PqqD family protein (Paenibacillus): minibinder design notes

The most distinctive residue of this site is a lone lysine, the only basic side chain among the target residues at the final interface. It sits on a strand, with acidic and greasy neighbours on the strands around it and a helical face of mixed greasy and acidic residues nearby. The target is a PqqD family protein from Paenibacillus, and the sequence used may be one domain of it. The binder is a 69-residue minibinder.

Target sequence: MAEYSRKAGCEAVRLDDEWMIVDTERATITKVNHTGGLCWTLLSGPQTAASLAEEFRLLYGTDPEVLEQELHSFLTDLHGCGLVERVY

Starting binder: MSEKEIEEIFLKAARLALKKDGLDDEKYSKEEKYKYLRDFLNNPDESLPLFAKRYKNFEIIHYDIEKLQ

In silico complex, binder last:
């Protein structure tokens, strides 16, 4: 199961429930919504789609089976955008 | 990276977004610039993102700062 964490050089500003993340190495800026911002916070340490889904269950009571597939896709997108790196 | 260095990058992006819409960034506070940038990024037709995806619970819009000009 793939683990990810935030890539160095990526920093965020939060505005209300939305987040903007700058990647200084690639000169990109990325906007994510509230739930994406919560993931960004949790990605200060290694996370999988399953571990993030469990965090959302503990915090909000959300069914992890509902979220895990979206989290897998979201993590893949963050990795493809260069915002997270794989942890082995 | 210091907090001020990060702030300068976001303010540069906000200034470029304002300039693209023909607005004078000097008339806006730091907070107003950040909000403008957020709203600009949420309009993918105008921001021309490198990648944009929306799921039921998650949204990501990703683009190149240099393409704001």
């Amino acid at each position: 199961m793939a683990e990810y964490s935030r890539k160095a050089g990526c920093e965020a500003v939060r505005l209300d429930d939305e987040w903007m993340i700058v990647d200084t190495e690639r000169a990109t800026i990325t906007k994510v919504n509230h739930t994406g911002g919560l993931c960004w916070t949790l990605l200060s340490g290694p996370q999988t789609a399953a571990s993030l889904a469990e965090e959302f269950r503990l915090l909000y009571g959300t069914d992890p089976e509902v979220l895990e597939q979206e989290l897998h896709s979201f993590l893949t997108d963050l990795h493809g955008c260069g915002l997270v790196e794989r942890v082995y | 990276m210091s907090e001020k260095e990060i702030e300068e990058i976001f303010l540069k992006a906000a200034r470029l977004a304002l300039k693209k819409d023909g607005l004078d960034d000097e008339k806006y506070s730091k907070e107003e610039k950040y909000k403008y940038l957020r709203d600009f990024l949420n309009n993918p037709d105008e921001s021309l993102p490198l990648f944009a995806k929306r799921y039921k619970n998650f949204e990501i819009i990703h683009y190149d700062i240099e393409k704001l000009q």

The lysine is K31. Its acidic neighbours include E18 and D16, its greasy ones M20 and I29, and the helical face carries E70, L71, F74 and D77. Structures and outcomes alike were computed: they reflect predicted interface quality, and no experiment stands behind them. Each round was compared with the reference, meaning the best design so far, which at first was the starting binder.

1. Variant N42Y, K53H, F58V was annotated as affinity-lowering in the predictions, so the reference stayed. N42, on the binder's second helix, had hydrogen-bonded to the target's E18 and K31; Y42 kept only E18. H53, on the first strand, gained a hydrogen bond to D77. In the loop before the second strand, F58 had covered T35, G36, C39, F56, E70, L71 and F74, while V58 reached only T35 and F74, plus a backbone hydrogen bond to E70. The smaller side chain probably left greasy surface uncovered, though the three substitutions were not separated.

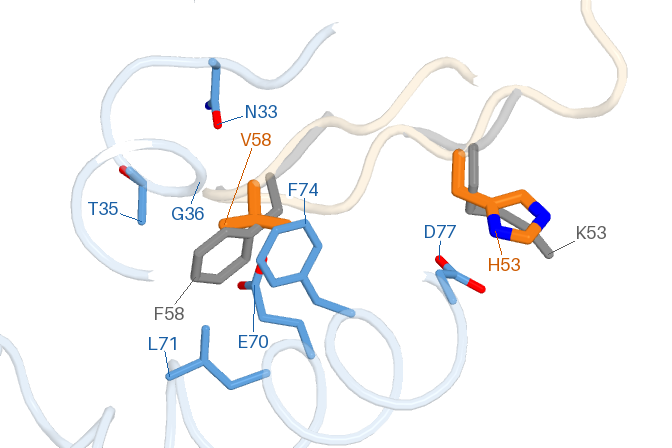
Old side chains in gray and new ones in orange for F58V and K53H, with target residues including T35, E70, F74 and D77 in blue. Only one of the repeated predictions is pictured each time, with dashes for its possible hydrogen bonds; the discussion ignores those that don't recur across predictions.

2. The L37F, N42S, Y63R mutation was predicted to compromise affinity for the target, and the reference was kept. On helix 2, L37 had touched the target's M20 and I29, and F37 held only I29. S42 lost the hydrogen bonds to E18 and K31. On strand 2, R63 kept its backbone pairing with I29 but lost the side-chain contact there. Serine is shorter than asparagine, which may explain the lost polar contacts; the share of each substitution is unknown.

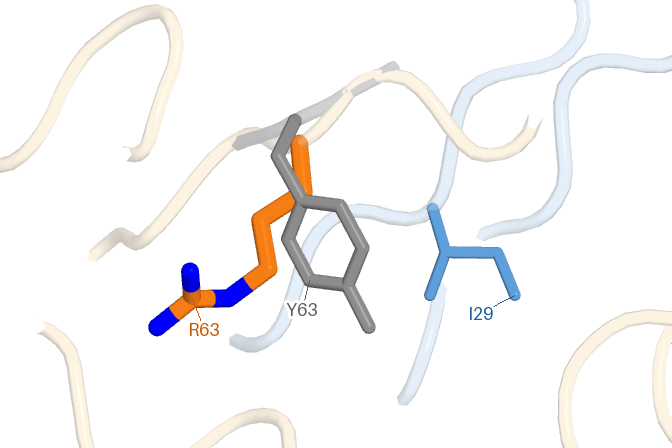
Y63R beside the target's I29.

3. Grafting L37Y, K53E, F58Q onto the reference was predicted to loosen its grip on the target by a wide margin, so none of it was carried forward. The reference had L37 against the target's M20 and I29, K53 just within reach of D77, and F58 spread over the greasy helical face. The variant's model was too uncertain to read new contacts from. Glutamate near D77 would place like charges together, and glutamine is a polar replacement for a greasy ring; either could have contributed.

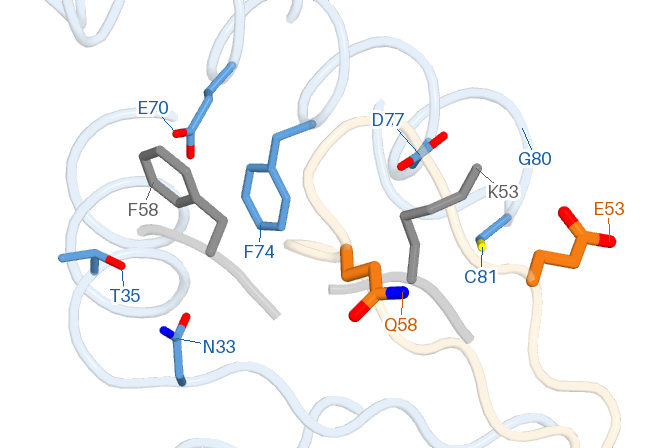
F58Q and K53E, laid onto the earlier design's pose, near target residues including T35, E70, F74 and D77.

4. Once E31Y, L41D, E59H was made, the modelled interaction with the target was undermined, and the reference did not change. On helix 2, Y31 made no lasting contact. L41 had rested on the target's M20 and I29; D41 gave these up for a salt bridge with K31. On strand 2, E59 lost its own salt bridge with K31 on becoming histidine, though its pairing with N33 remained. The new charge pair may not have repaid the lost greasy contact, but the round does not isolate it.

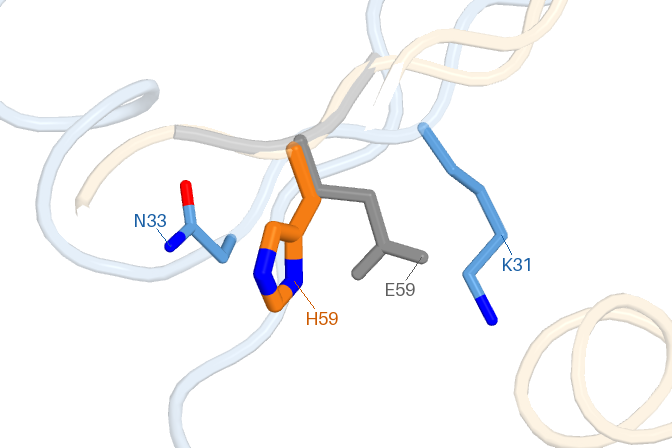
E59H beside the target's K31 and N33.

5. Variant Y34Q, N42H was annotated as affinity-lowering in the predictions, leaving the reference in place. Both positions are on helix 2. Y34 had lain against the target's V13 and L15, and Q34 held nothing steadily. H42 lost the hydrogen bonds to E18 and K31. On helix 1, F10 also lost V13, I21 and V22. Swapping an aromatic side chain for a polar one beside V13 and L15 is a plausible cause, with N42H as a possible partner in the loss.

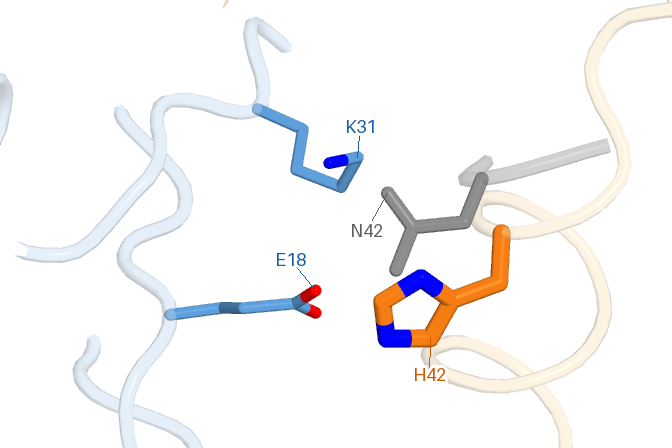
N42H beside the target's E18 and K31.

6. The F10L, I61A mutation was predicted to boost affinity for the target, and both substitutions became part of the new reference. On helix 1, F10 had touched the target's A12, V13, M20, I21 and V22; L10 settled on V13, V22 and I29, and the neighbouring I6 gained V22. On strand 2, A61 kept the backbone pairing with K31 that I61 had made. Elsewhere E59 lost its salt bridge with K31. The contact changes do not clearly explain the gain, nor which substitution brought it.

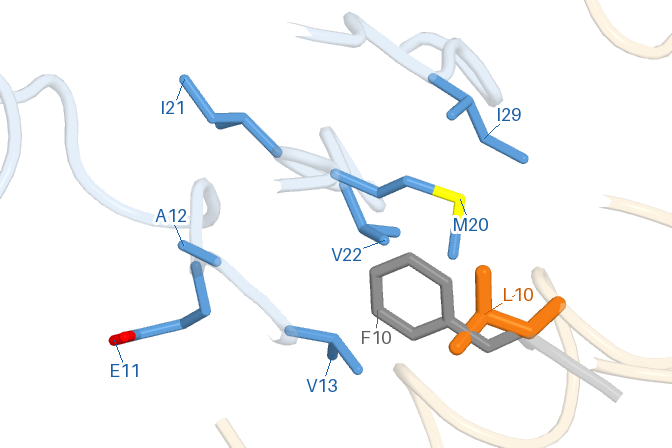
F10L among target residues including V13, M20, V22 and I29.

7. Grafting F51Y, Y63F, I65L onto the reference was predicted to leave its grip on the target about unchanged, so the reference stayed as it was. On strand 1, Y51 kept F51's contacts with the target's D77 and C81 and added a hydrogen bond to D77. F63, on strand 2, kept the backbone pairing with I29. L65, in the final loop, kept its pairing with A27 and its contact with A27 and I29. These are close swaps in size and greasiness, which fits the small effect.

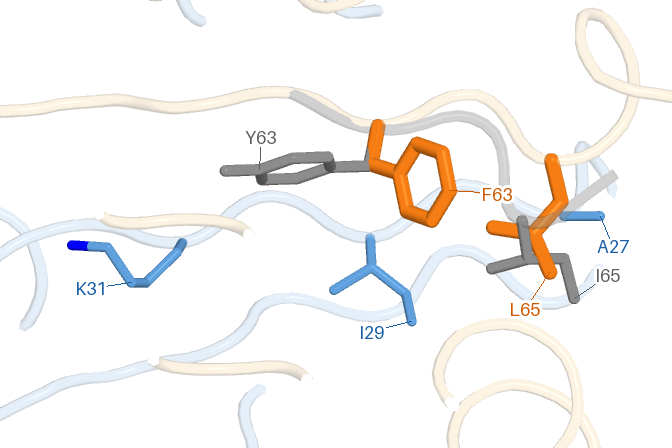
I65L and Y63F near the target's A27, I29 and K31.

8. Once E59M, I65L was made, the modelled interaction with the target was severely undermined, and the reference was retained. On strand 2, E59 had paired backbone to backbone with the target's N33. M59 lost that pairing and lay instead on T30, F74, D77, L78 and C81. L65 kept its pairing with A27 but lost I29. More greasy contact evidently did not help here; the lost strand pairing at N33 may have mattered more, although I65L was present too.

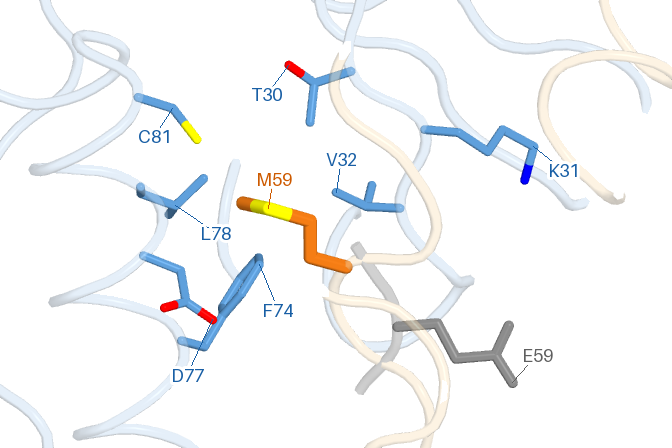
E59M near target residues including T30, V32, F74, L78 and C81.

9. Variant F58L, E59S was annotated as roughly affinity-preserving in the predictions, and the reference was not replaced. In the loop, L58 kept the target's T35, E70, L71 and F74 while giving up G36 and L67. On strand 2, S59 made the same backbone hydrogen bonds to N33 as E59. Leucine is still large and greasy, which probably suits this face, and the serine left the strand pairing intact.

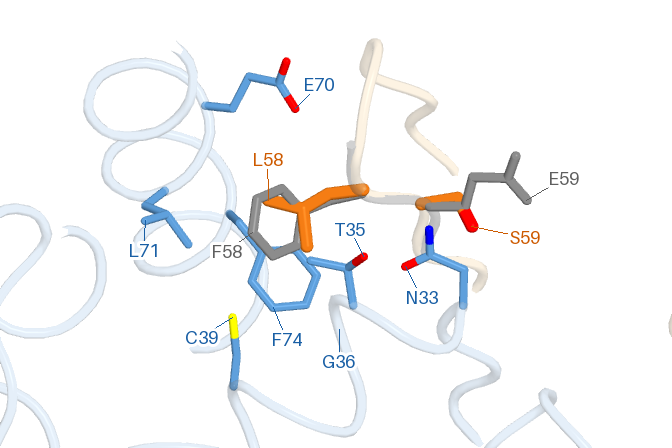
F58L and E59S near target residues including N33, T35, E70, L71 and F74.

10. The K35R, R38I, K56S mutation was predicted to boost affinity for the target strongly, and all three substitutions were carried into the new reference. On helix 2, K35 had no steady contact, whereas R35 reached the target's L15 and formed a salt bridge with D16. R38 had held that bridge; I38 gave it up, kept L15 and E18, and added M20. In the loop, S56 gained a backbone hydrogen bond to E70. A likely reason is that charge now met D16 while a greasy side chain met M20, but the three were not tested apart.

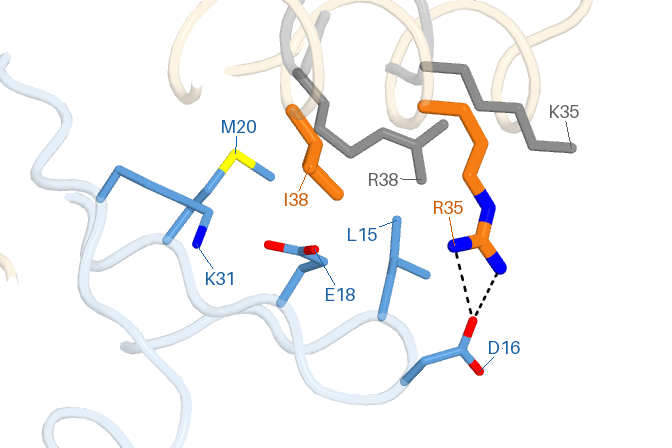
R38I and K35R near the target's L15, D16, E18, M20 and K31.

11. Grafting R35T, I38Y, H62N onto the reference was predicted to loosen its grip on the target greatly, so the reference held. On helix 2, T35 lost the salt bridge with the target's D16 and most of the contact with L15. Y38 kept E18 and M20, gained K31 and lost L15. On strand 2, N62 kept the hydrogen bond to T30 and the contact with C81 but lost T28. Threonine has no charge to offer D16, a probable part of the loss.

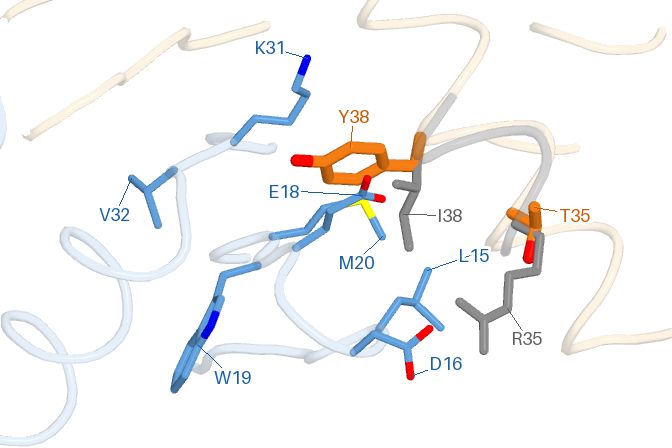
I38Y and R35T near target residues including L15, D16, E18, M20 and K31.

12. Once E5L, I38R was made, the modelled interaction with the target was undermined, and the reference went on unchanged. On helix 1, L5 touched the target's T24 just as E5 had. On helix 2, R38 gained salt bridges with D16 and E18 but lost M20, and L10 and L41 lost M20 as well. The added charge pairs would not by themselves predict a loss; less greasy cover over M20 may be the reason.

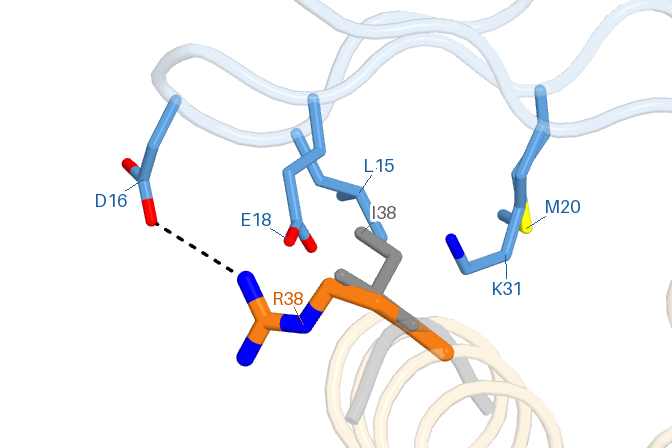
I38R near the target's L15, D16, E18, M20 and K31.

13. Variant R35K, S56N, E59R was annotated as affinity-lowering in the predictions, so the reference remained. On helix 2, K35 lost the salt bridge with the target's D16 and nearly all contact with L15. N56, in the loop, kept its backbone hydrogen bond to E70, and R59, on strand 2, kept its pairing with N33. N42 lost its hydrogen bond to E18. The missing bridge to D16 is the clearest direct change, though the round does not prove it decisive.

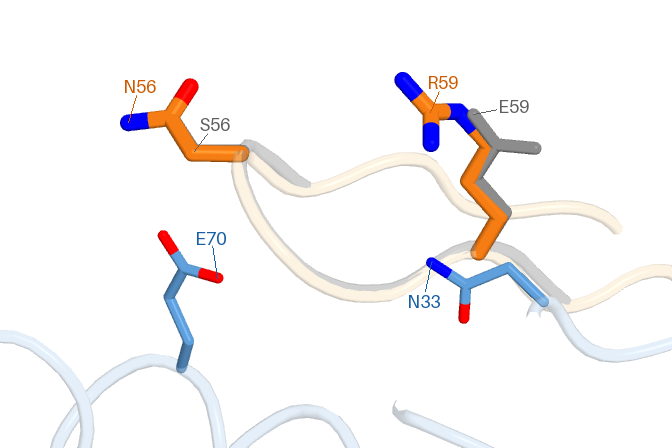
E59R and S56N near the target's N33 and E70.

14. The E5K, R35M, I38F mutation was predicted to compromise affinity for the target, and the reference was kept. K5, on helix 1, still touched the target's T24. On helix 2, M35 lost the salt bridge with D16, while F38 kept L15, E18 and M20 and added R14. L41 lost M20 and I9 lost I29. Methionine is uncharged and cannot pair with D16, which may account for part of the drop.

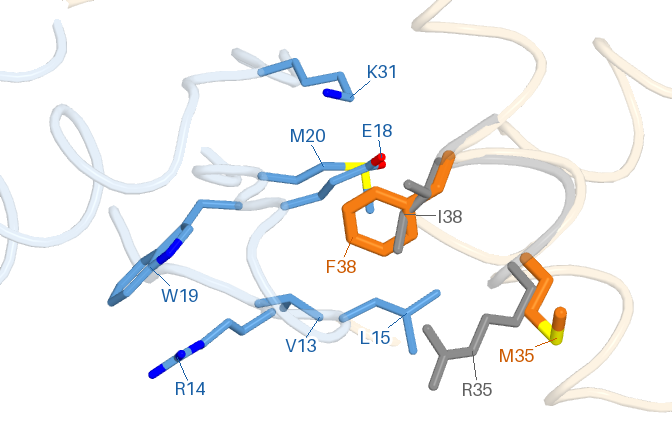
I38F and R35M near target residues including R14, L15, E18 and M20.

15. Grafting F51H, F58T, Y63S onto the reference was predicted to loosen its grip on the target drastically, and nothing was carried forward. F51 had touched the target's D77 and C81, F58 had covered T35, G36, E70, L71 and F74, and Y63 had paired its backbone with I29. The variant was modelled in a different pose, and none of the three new residues held a steady contact. Losing two greasy aromatic side chains may have removed much of what held the pose.

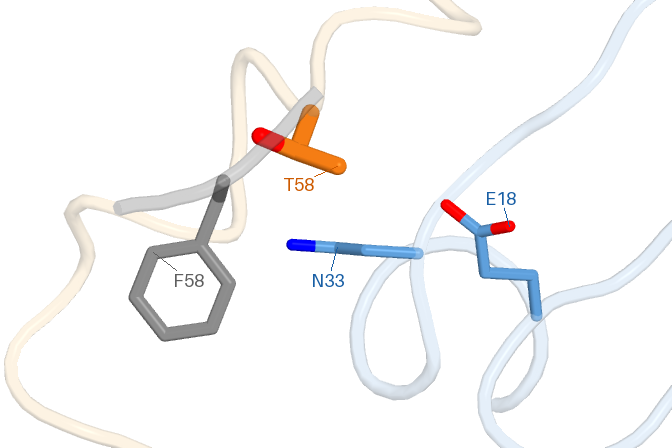
F58T, with the old binder laid onto the new pose, near the target's E18 and N33.

16. Once L41Y, K53E, F58D was made, the modelled interaction with the target was severely undermined, so the reference stood. L41, on helix 2, had touched the target's M20 and K31; K53, on strand 1, had sat near D77; F58 had covered the greasy helical face. No new contacts could be read with confidence. Both new acids would sit near target acids, D77 for E53 and E70 for D58, so charge repulsion is a reasonable suspicion.

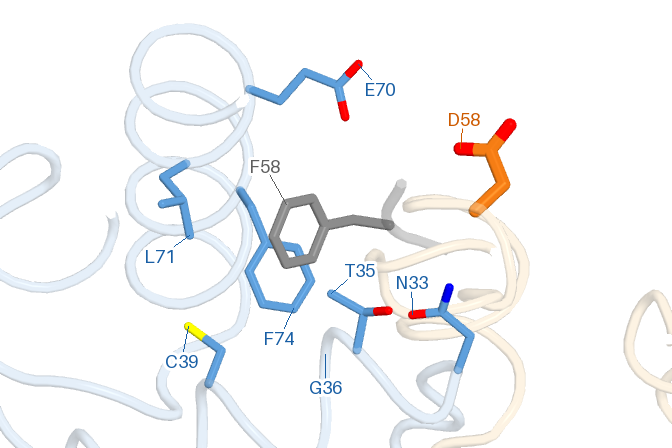
F58D, laid onto the earlier design's pose, near target residues including T35, E70, L71 and F74.

17. Variant E5L, F58V, I65L was annotated as affinity-lowering in the predictions, and the reference was unchanged. L5 touched the target's T24 as E5 had. V58 kept T35 and F74, added a backbone hydrogen bond to E70, and lost G36 and L71. L65 lost I29 but kept its pairing with A27. K53 gained a salt bridge with D77, while S56 lost its hydrogen bond to E70. Valine's smaller size probably weakened the cover at position 58.

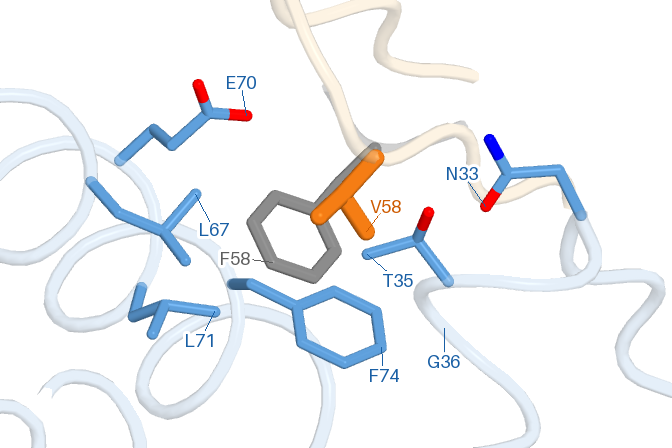
F58V near target residues including T35, G36, E70, L71 and F74.

18. The I9M, F58H, I60F mutation was predicted to compromise affinity for the target badly, and the reference was retained. On helix 1, M9 exchanged the target's I29 for A27. H58 kept T35, L71 and F74 and hydrogen-bonded to E70. On strand 2, F60 kept I60's contacts with T30, V32 and F74 and added D77, L78 and C81. On paper the contacts held up or grew, so they do not explain the size of the loss.

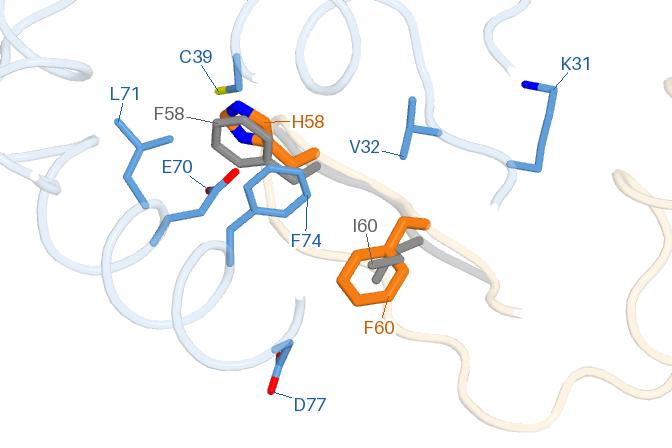
F58H and I60F near target residues including V32, E70, L71, F74 and D77.

19. Grafting I9Y, L10V, F51W onto the reference was predicted to loosen its grip on the target by a wide margin, so the reference stayed. On helix 1, Y9 exchanged the target's I29 for A27, and V10 kept only V13 where L10 had also touched M20, V22 and I29. On strand 1, W51 matched F51's contacts with D77 and C81. Valine's shorter side chain may have left the greasy strand surface poorly covered, but the substitutions came together.

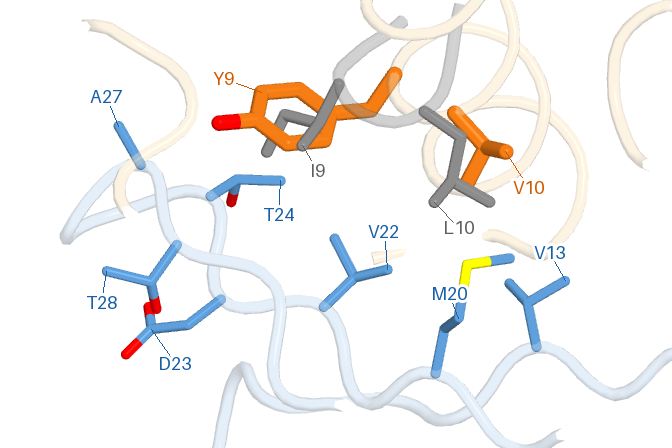
I9Y and L10V near target residues including V13, M20, V22, T24 and A27.

The overall best was the reference set in round 10, carrying F10L, K35R, R38I, K56S and I61A. It was predicted to be far better than the starting binder.

Final binder: MSEKEIEEILLKAARLALKKDGLDDEKYSKEEKYRYLIDFLNNPDESLPLFAKRYSNFEIAHYDIEKLQ

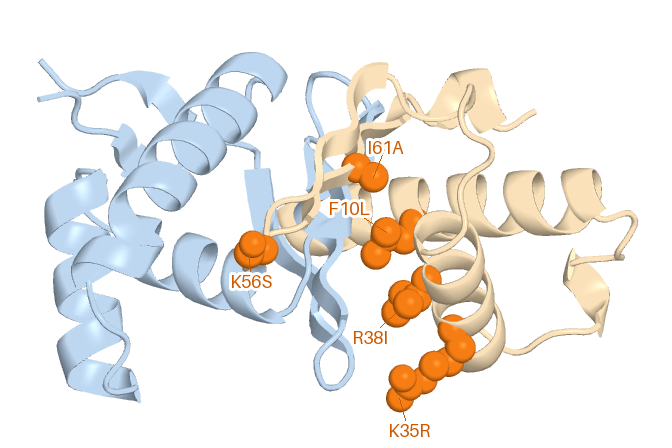
The whole final complex, with the target in pale blue, the binder in pale orange and the side chains that differ from the start as orange spheres.

What this target wants from a binder

The predictions favored a large greasy side chain at position 58, over the target's T35, L71 and F74. Phenylalanine served best and leucine held level alongside E59S, while valine, glutamine, threonine, aspartate and histidine all appeared in losing combinations. On helix 1, isoleucine at 9 and leucine at 10 suited the greasy strand surface around V22 and I29; the alternatives tried after round 6 fared far worse, but only together.

On helix 2, the favored arrangement was arginine at 35 for D16 and isoleucine at 38 for L15 and M20. Threonine, lysine and methionine at 35 each lost the salt bridge, and tyrosine, arginine and phenylalanine at 38 each came in a losing set. Leucine at 37 and 41, tyrosine at 34 and asparagine at 42 are also best left alone on this evidence, though none was tested singly.

On strand 2, the backbone pairing with N33, K31 and I29 is worth protecting. Position 59 tolerated serine in a level combination, whereas methionine lost the pairing and fared far worse. Histidine and arginine kept it and still fell short in company, so pairing alone is not enough. Tyrosine or phenylalanine looked acceptable at 63, and phenylalanine or tyrosine at 51.

The main things to avoid are acidic side chains near E70 and D77, polar ones over the greasy helical face, and trading greasy cover at M20 for extra charge. K31 can draw an acid, but the predictions did not favor giving up L41 to supply one. Most of these lessons rest on grouped substitutions, so single changes would be the natural way to test them.